An arginine projects from a strand of toxin CcdB from Burkholderiales, at a site that also includes a proline-bearing loop, a second arginine and a patch of hydrophobic side chains. This toxin is the target of a 94-residue helical minibinder. Nothing has been assayed: all structures and effects on binding are model predictions.

Target sequence: MPRFDIFVNPNTSARHLLYVDVQSDFVRLSTRWCIPLSRHVPPRAIVQDVQALIEFERQEYVMDTPNLLAVPASLLRQHAGRLSTSDQMIAESCIEFVLRGY

Starting binder: SEEEAVAKAKALVEKYANGSFAEIEAELKKNGDDDIYYLAYQDYEDAVIDQAVKLGKVSQLEAVKNLAKVLEIIEKNQDKSTAELVELAIKELQ

Here is the predicted structure of the unmutated complex.
Amino acid sequence: MPRFDIFVNPNTSARHLLYVDVQSDFVRLSTRWCIPLSRHVPPRAIVQDVQALIEFERQEYVMDTPNLLAVPASLLRQHAGRLSTSDQMIAESCIEFVLRGY
Amino acid sequence: SEEEAVAKAKALVEKYANGSFAEIEAELKKNGDDDIYYLAYQDYEDAVIDQAVKLGKVSQLEAVKNLAKVLEIIEKNQDKSTAELVELAIKELQ
């Protein structure tokens, strides 16, 4: 499964419909580290450097990097799409900041 | 606090699950809680969509692809009951 693919969250919540798979393709385990995509709630501000606004399927989502989690690979069945190249770079920057602080 | 605002919005949507958004708006005005309007509105949208997906047996992929259209229908029909909105949403998600 290519890194940065977007999958449907099997738990039925309209707020958290999507996961971004951010685990390296060289690391093949029974789980994959994912970032949840959540609908943005204006006027709530995102946390700069660790969260980002992205557009997917004509909707704005918060890429909520601080809530990165391990998802069983068997639950990543419904492929919805893929992050753009620019959003992939943003995701990598957010992950690095969460883990290293810079 | 933000945690209090989030909890209050969720409670209002749950309280009026079988009513309408107009009732939620009325209670917000009565309690002077207009500042949580957008939180309550979005929680209400989520509740309508979740119920429509469940009752319509819509695949989650189709729900993602049609989300923008469903949100527009909810916005245009805020005067309708939750049950009516759920029926409209099912039609749009299919």
């Amino acid at each position: 499964m290519p890194r940065f693919d977007i999958f449907v969250n099997p738990n039925t919540s309209a707020r958290h419909l999507l996961y971004v798979d951010v685990q390296s393709d060289f690391v093949r385990l029974s789980t994959r580290w994912c970032i949840p995509l959540s609908r943005h709630v204006p006027p709530r501000a995102i946390v700069q450097d660790v969260q980002a606004l992205i557009e997917f399927e004509r909707q704005e989502y918060v890429m909520d990097t601080p809530n990165l989690l391990a998802v069983p690979a068997s639950l990543l069945r419904q492929h919805a799409g893929r992050l753009s190249t620019s959003d992939q770079m943003i995701a990598e920057s957010c992950i690095e900041f969460v883990l290293r602080g810079y | 606090s933000e945690e209090e605002a989030v909890a209050k919005a969720k409670a209002l949507v749950e309280k009026y699950a079988n009513g309408s958004f107009a009732e939620i708006e009325a209670e917000l005005k009565k309690n002077g809680d207009d500042d949580i309007y957008y939180l309550a509105y979005q929680d209400y949208e989520d509740a309508v969509i979740d119920q429509a997906v469940k009752l319509g047996k819509v695949s989650q992929l189709e729900a993602v692809k049609n989300l923008a259209k469903v949100l527009e229908i909810i916005e245009k029909n805020q005067d309708k009951s939750t049950a009516e909105l759920v029926e409209l949403a099912i039609k749009e998600l299919q």

The strand arginine is target R39, which forms salt bridges with E45 and D46 on binder helix 3. Binder helix 4 covers target V8, L17, L18, F56 and A80. Each round mutates the parent sequence, meaning the best binder so far.

## Round 1: Q42Y+L71Y

Binder Q42, on helix 3, rests against target R15, R39 and V41, while L71, on helix 4, grazes target R39 and Q59. With Q42Y+L71Y under evaluation, the binder is predicted to be about as tight as the parent sequence, which stays.

Y42 makes a backbone hydrogen bond to target R39, and Y71 settles against target R39 and Q59, but binder I49 leaves target A14. Gains and losses may cancel.

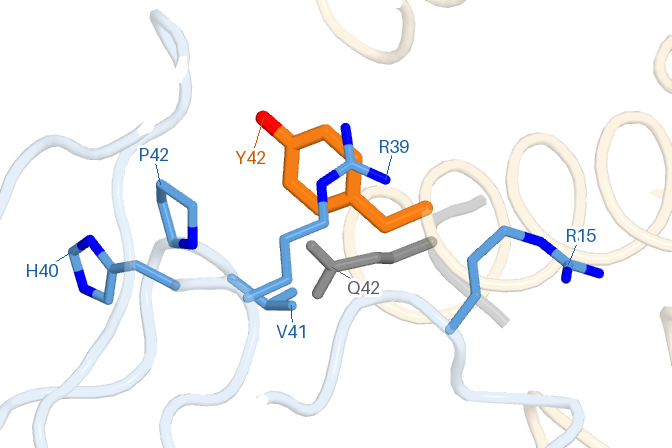
Q42Y, with the old side chain gray, the new one orange, and target R15, R39, V41 and P42 blue. Only one of the repeated predictions is pictured each time, with dashes for its possible hydrogen bonds; only those that persist from model to model count as bonds in the text.

## Round 2: L67Q

Binder L67, on helix 4, lightly contacts target L17, R39, Q59 and Y61. Once L67Q is in the sequence, predicted affinity is lower, and the mutation is dropped.

No reliable binding geometry emerges. A polar amide may be poorly suited to these partly hydrophobic surroundings.

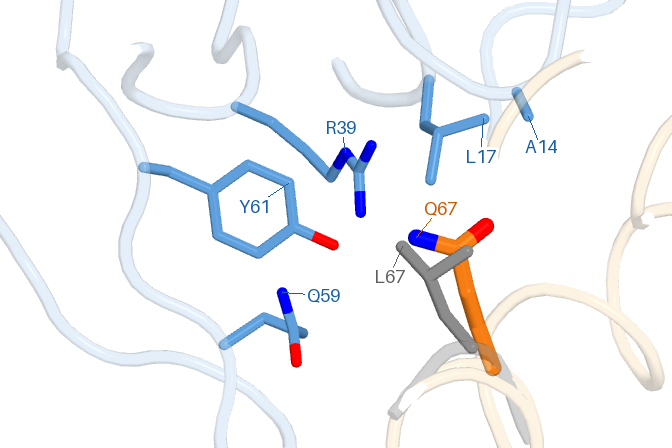
L67Q near target L17, R39, Q59 and Y61.

## Round 3: Q42Y+V64E

Binder Q42 touches target R15, R39 and V41, and V64, on helix 4, lies against target L17, L18 and F56. Swapping in Q42Y+V64E is expected to leave a far weaker binder, so the parent sequence stands.

The variant cannot be placed with confidence. Burying a carboxylate among hydrophobic side chains is the likely cost, although V64E is not tested alone.

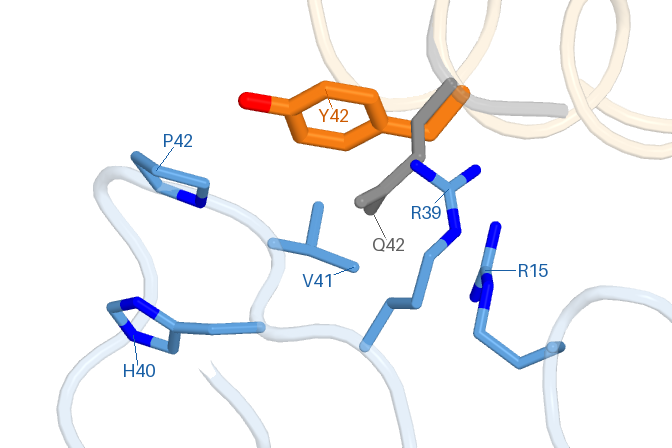
Q42Y, overlaid on the parent pose, near target R15, R39 and V41.

## Round 4: D46Y

Binder D46 contacts target A14 and forms salt bridges with target R15 and R39. As modelled, D46Y makes little difference to binding and is not retained.

Y46 lies against target R15, L17 and R39, while binder D50 shifts its hydrogen bond from target A14 to T12. Aromatic packing may compensate for the lost charge pairs.

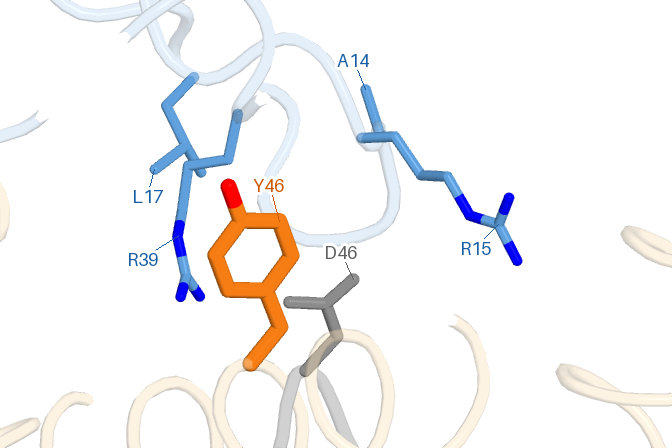
D46Y among target A14, R15, L17 and R39.

## Round 5: Q42Y

Binder Q42, beside target R15, R39 and V41, now changes alone. Between Q42Y and the parent sequence, the predicted advantage goes to the variant, which is carried forward.

Y42 makes a backbone hydrogen bond to target R39 and covers target V41, P42 and P43, while binder L39 reaches target R44. Aromatic rings pack well on proline, a plausible source of the gain. By comparison, L71Y appears to offset this benefit in round 1.

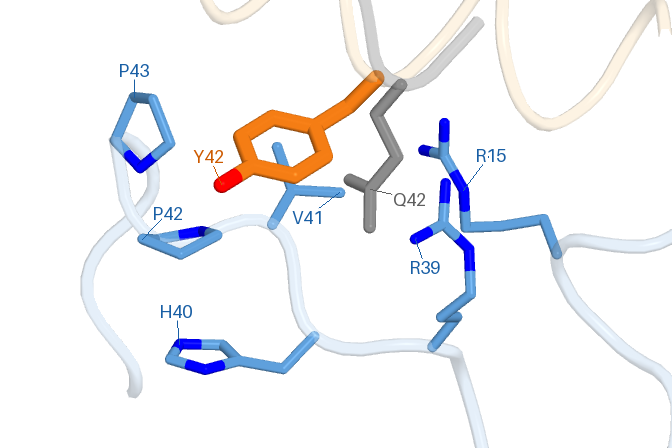
Q42Y beside target R39, V41, P42 and P43.

## Round 6: L39Y+Q60W

Binder L39, on helix 3, touches target R44. Q60, on helix 4, contacts target V8 and P10 and hydrogen-bonds to the target backbone at N9, P10 and N11. Prediction classes L39Y+Q60W as affinity-enhancing, and both mutations are kept.

Y39 meets target P43, and W60 spreads across target T12, S13, A14 and L17. The broad indole may bury enough surface to repay the lost hydrogen bonds, but the credit cannot be divided.

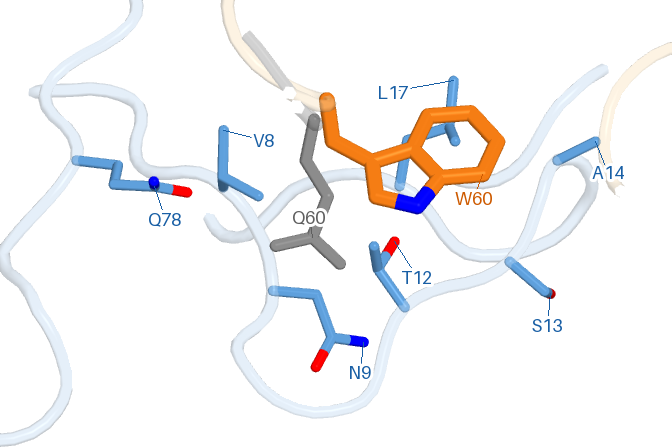
Q60W beside target V8, T12, S13, A14 and L17.

## Round 7: D50S+W60T

Binder D50, on helix 3, hydrogen-bonds to the backbone of target A14, and binder W60 covers that loop and target L17. Evaluating D50S+W60T gives a binder predicted to be looser than the parent sequence, which remains.

S50 bonds to the backbone of target T12 instead, and T60 touches only target V8 and L17. Reduced coverage of the loop probably contributes.

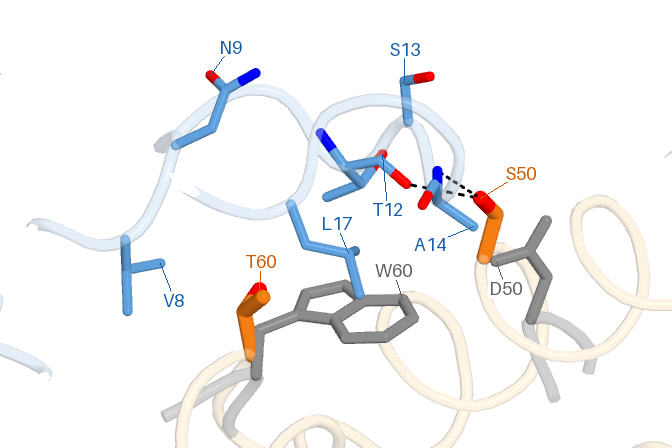
D50S+W60T near target V8, T12, A14 and L17.

## Round 8: Y39L+D46W

Binder Y39 rests on target P43, and binder D46 pairs with target R15 and R39. With Y39L+D46W in place, computed affinity is lower, and neither is kept.

L39 returns to target R44, and W46 meets target T12 and L17. Both salt bridges at position 46 disappear, as does the one from binder D43 to target R15. Unlike tyrosine, tryptophan does not pack against the arginines, which may leave the loss uncompensated.

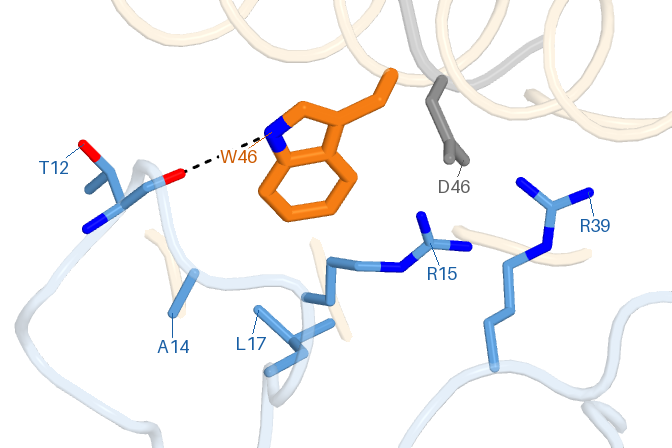
D46W among target T12, R15, L17 and R39.

## Round 9: Y39F+D50Y

Binder Y39 contacts target P43, while binder D50 holds the backbone of target A14. Introducing Y39F+D50Y is predicted to leave a much weaker binder, and the pair is discarded.

The pose is uncertain. Replacing a backbone-binding carboxylate with a bulky ring seems more disruptive than removing a hydroxyl, though either could matter.

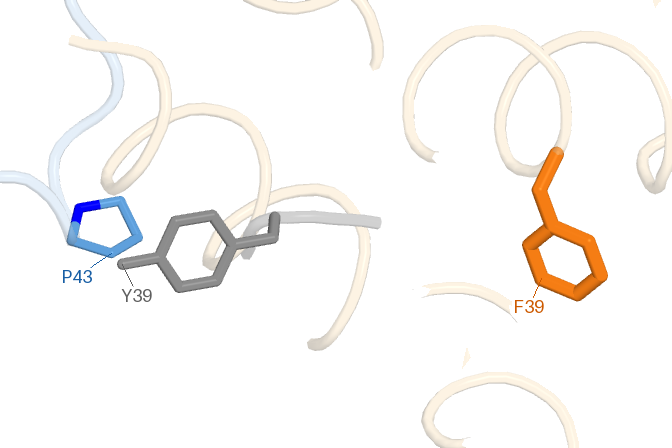
Y39F, overlaid on the parent pose, beside target P43.

## Round 10: A68E

Binder A68, on helix 4, sits against target R58. On the computed evidence, A68E is a large loss for binding, so alanine stays.

No dependable pose results, despite the neighbouring positive charge. The position may lack room for glutamate.

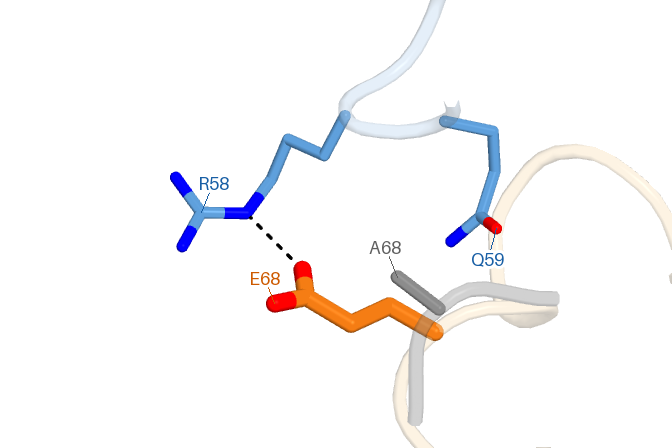
A68E beside target R58 and Q59.

## Round 11: E27D+D50E

Binder E27, on helix 2, has no persistent target contact, and binder D50 bonds to the backbone of target A14. Set against the parent sequence, E27D+D50E has the predicted advantage and is adopted.

E50 keeps the hydrogen bond and adds packing against target S13 and A14, while D27 remains unengaged. Glutamate's longer reach is the likelier explanation, though it is not isolated.

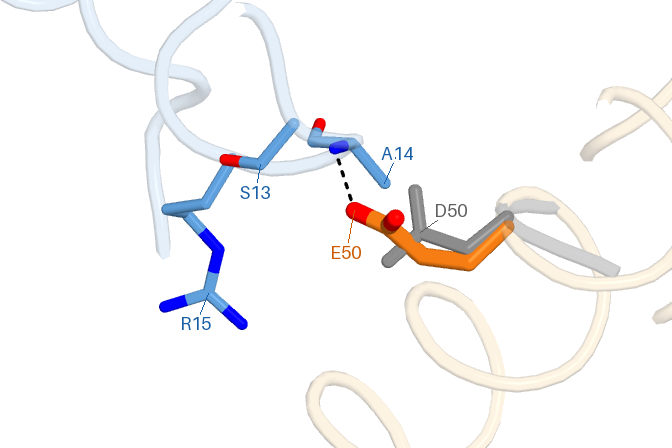
D50E beside target S13, A14 and R15.

## Round 12: S59R+L61Y

Binder S59, in a loop, brushes target Q78, and L61, on helix 4, nestles against target V8 and A80. S59R+L61Y is classed as strongly affinity-reducing in the prediction and is set aside.

The model finds no convincing placement. The larger side chains may crowd a surface that accommodates leucine.

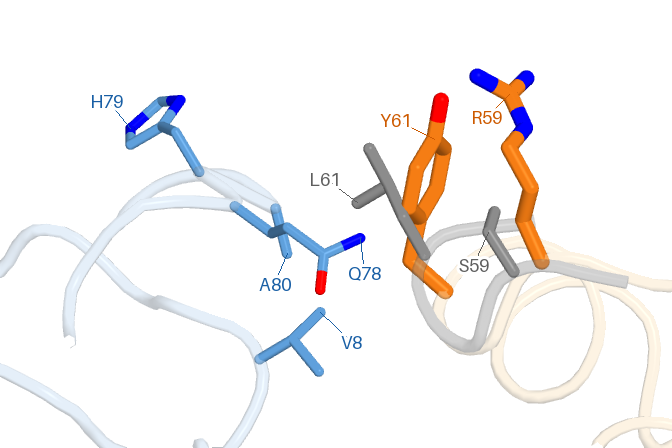
S59R+L61Y, overlaid on the parent pose, near target V8, Q78 and A80.

## Round 13: E2I

Binder E2, on helix 1, lies against target R44. When E2I is evaluated, the binder is predicted to be far looser than the parent sequence, which is retained.

Its position on the target is unresolved. Glutamate forms a salt bridge with target R44 in the starting design, so lost charge complementarity is a plausible cause.

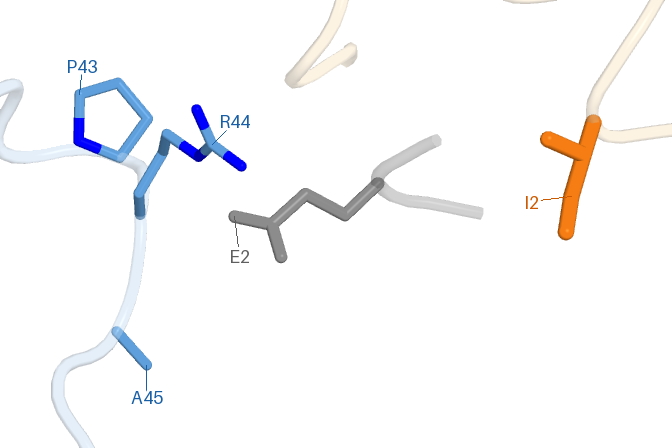
E2I, overlaid on the parent pose, near target P43, R44 and A45.

## Round 14: E2R+K65E

Binder E2 adjoins target R44, and K65, on helix 4, just reaches target E57. Once E2R+K65E is present, expected affinity is much lower, and both are rejected.

No trustworthy complex emerges. Each reversal would bring like charges together, suggesting repulsion.

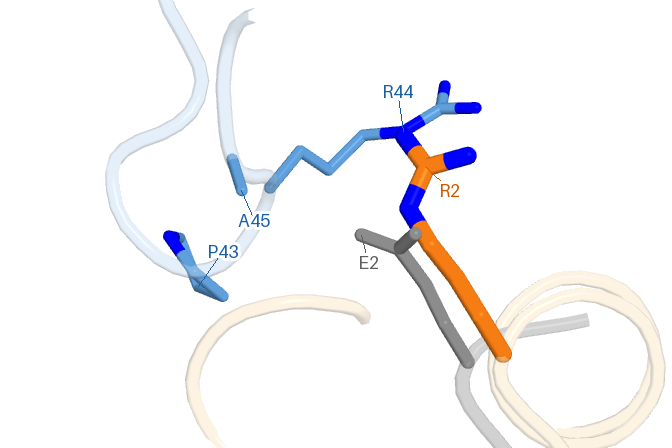
E2R, overlaid on the parent pose, near target P43, R44 and A45.

## Round 15: Y42A+K65H

Binder Y42 has a backbone hydrogen bond to target R39 and covers target V41, P42 and P43, whereas binder K65 only skims target E57. Swapping in Y42A+K65H yields a stronger predicted binder, which becomes the parent sequence.

A42 retains only target V41, while H65 hydrogen-bonds to target E57 and packs against it and target A80. These new contacts may outweigh the lost ring, but the pair does not show that alanine itself helps.

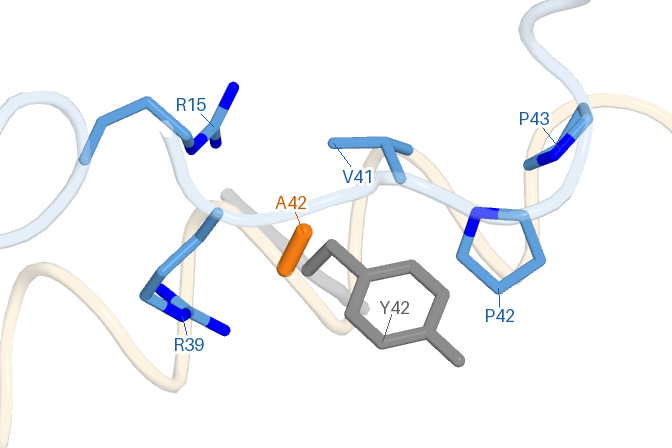
Y42A beside target R39, V41, P42 and P43.

## Round 16: H65K+L67F

Binder H65 engages target E57 and A80, and binder L67 now rests on target Q59. In the model, H65K+L67F is a loss for binding and goes no further.

K65 scarcely reaches target E57, F67 meets target L17 and R39, and binder L71 loses target Q59. Both the missing histidine contacts and the rearranged packing could contribute.

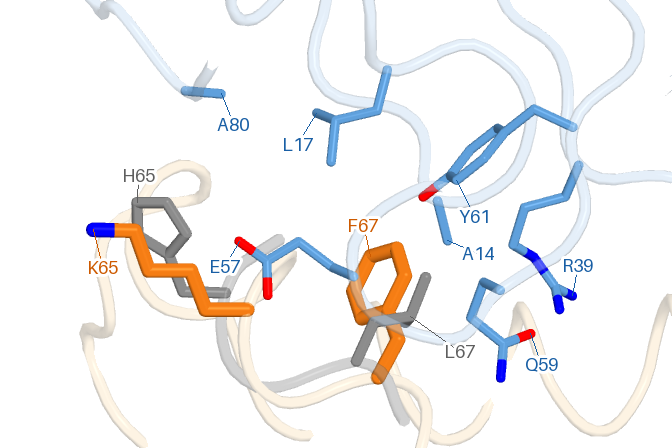
H65K+L67F near target L17, R39, E57, Q59 and A80.

## Round 17: A42Y+D46I

Binder A42 touches target V41, and binder D46 bridges target R15 and R39. Against A42Y+D46I, the parent sequence holds a large predicted advantage and is kept.

Y42 regains its backbone bond to target R39. I46 contacts target A14, L17 and R39 without salt bridges, and binder I49 and E50 both release target A14. Since tyrosine is accommodated at position 42 in earlier rounds, isoleucine is the likelier liability.

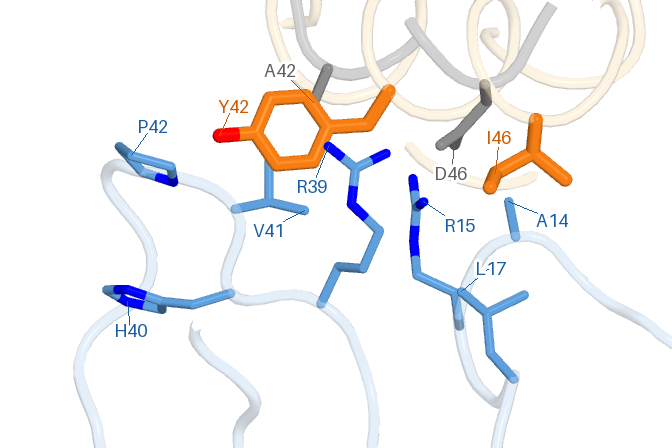
A42Y+D46I near target A14, R15, L17, R39 and V41.

## The resulting design

The best design is that of round 15, which carries E27D+L39Y+Q42A+D50E+Q60W+K65H and is predicted to bind far better than the start, in a confidently modelled pose.

Final binder: SEEEAVAKAKALVEKYANGSFAEIEADLKKNGDDDIYYYAYADYEDAVIEQAVKLGKVSWLEAVHNLAKVLEIIEKNQDKSTAELVELAIKELQ

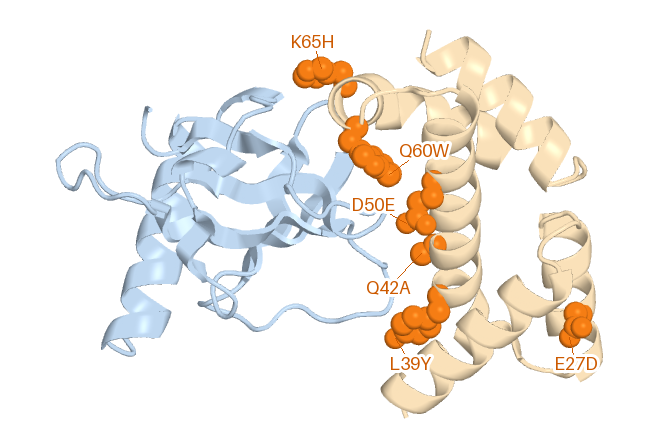
The final complex, with the target pale blue, the binder pale orange and side chains that differ from the start as orange spheres.

The predictions favor acidic side chains facing the target's arginines: binder E2 at target R44, and binder D43, E45 and D46 around target R15 and R39. Of the replacements tried at binder position 46, only tyrosine breaks even. The target loop around A14 appears best served by binder E50, which bonds to its backbone, and the broad ring of binder W60. Binder Y38 and Y39 cover the target's prolines, while position 42 accommodates tyrosine or, alongside H65, alanine.

On helix 4, the predictions favor aliphatic residues at binder positions 61, 64 and 67, a small one at 68, and histidine at 65 facing target E57, although several preferences rest on paired mutations. They argue against removing the acid at position 2, placing glutamate at 64 or 68 or glutamine at 67, and introducing bulky rings at 50 or 61.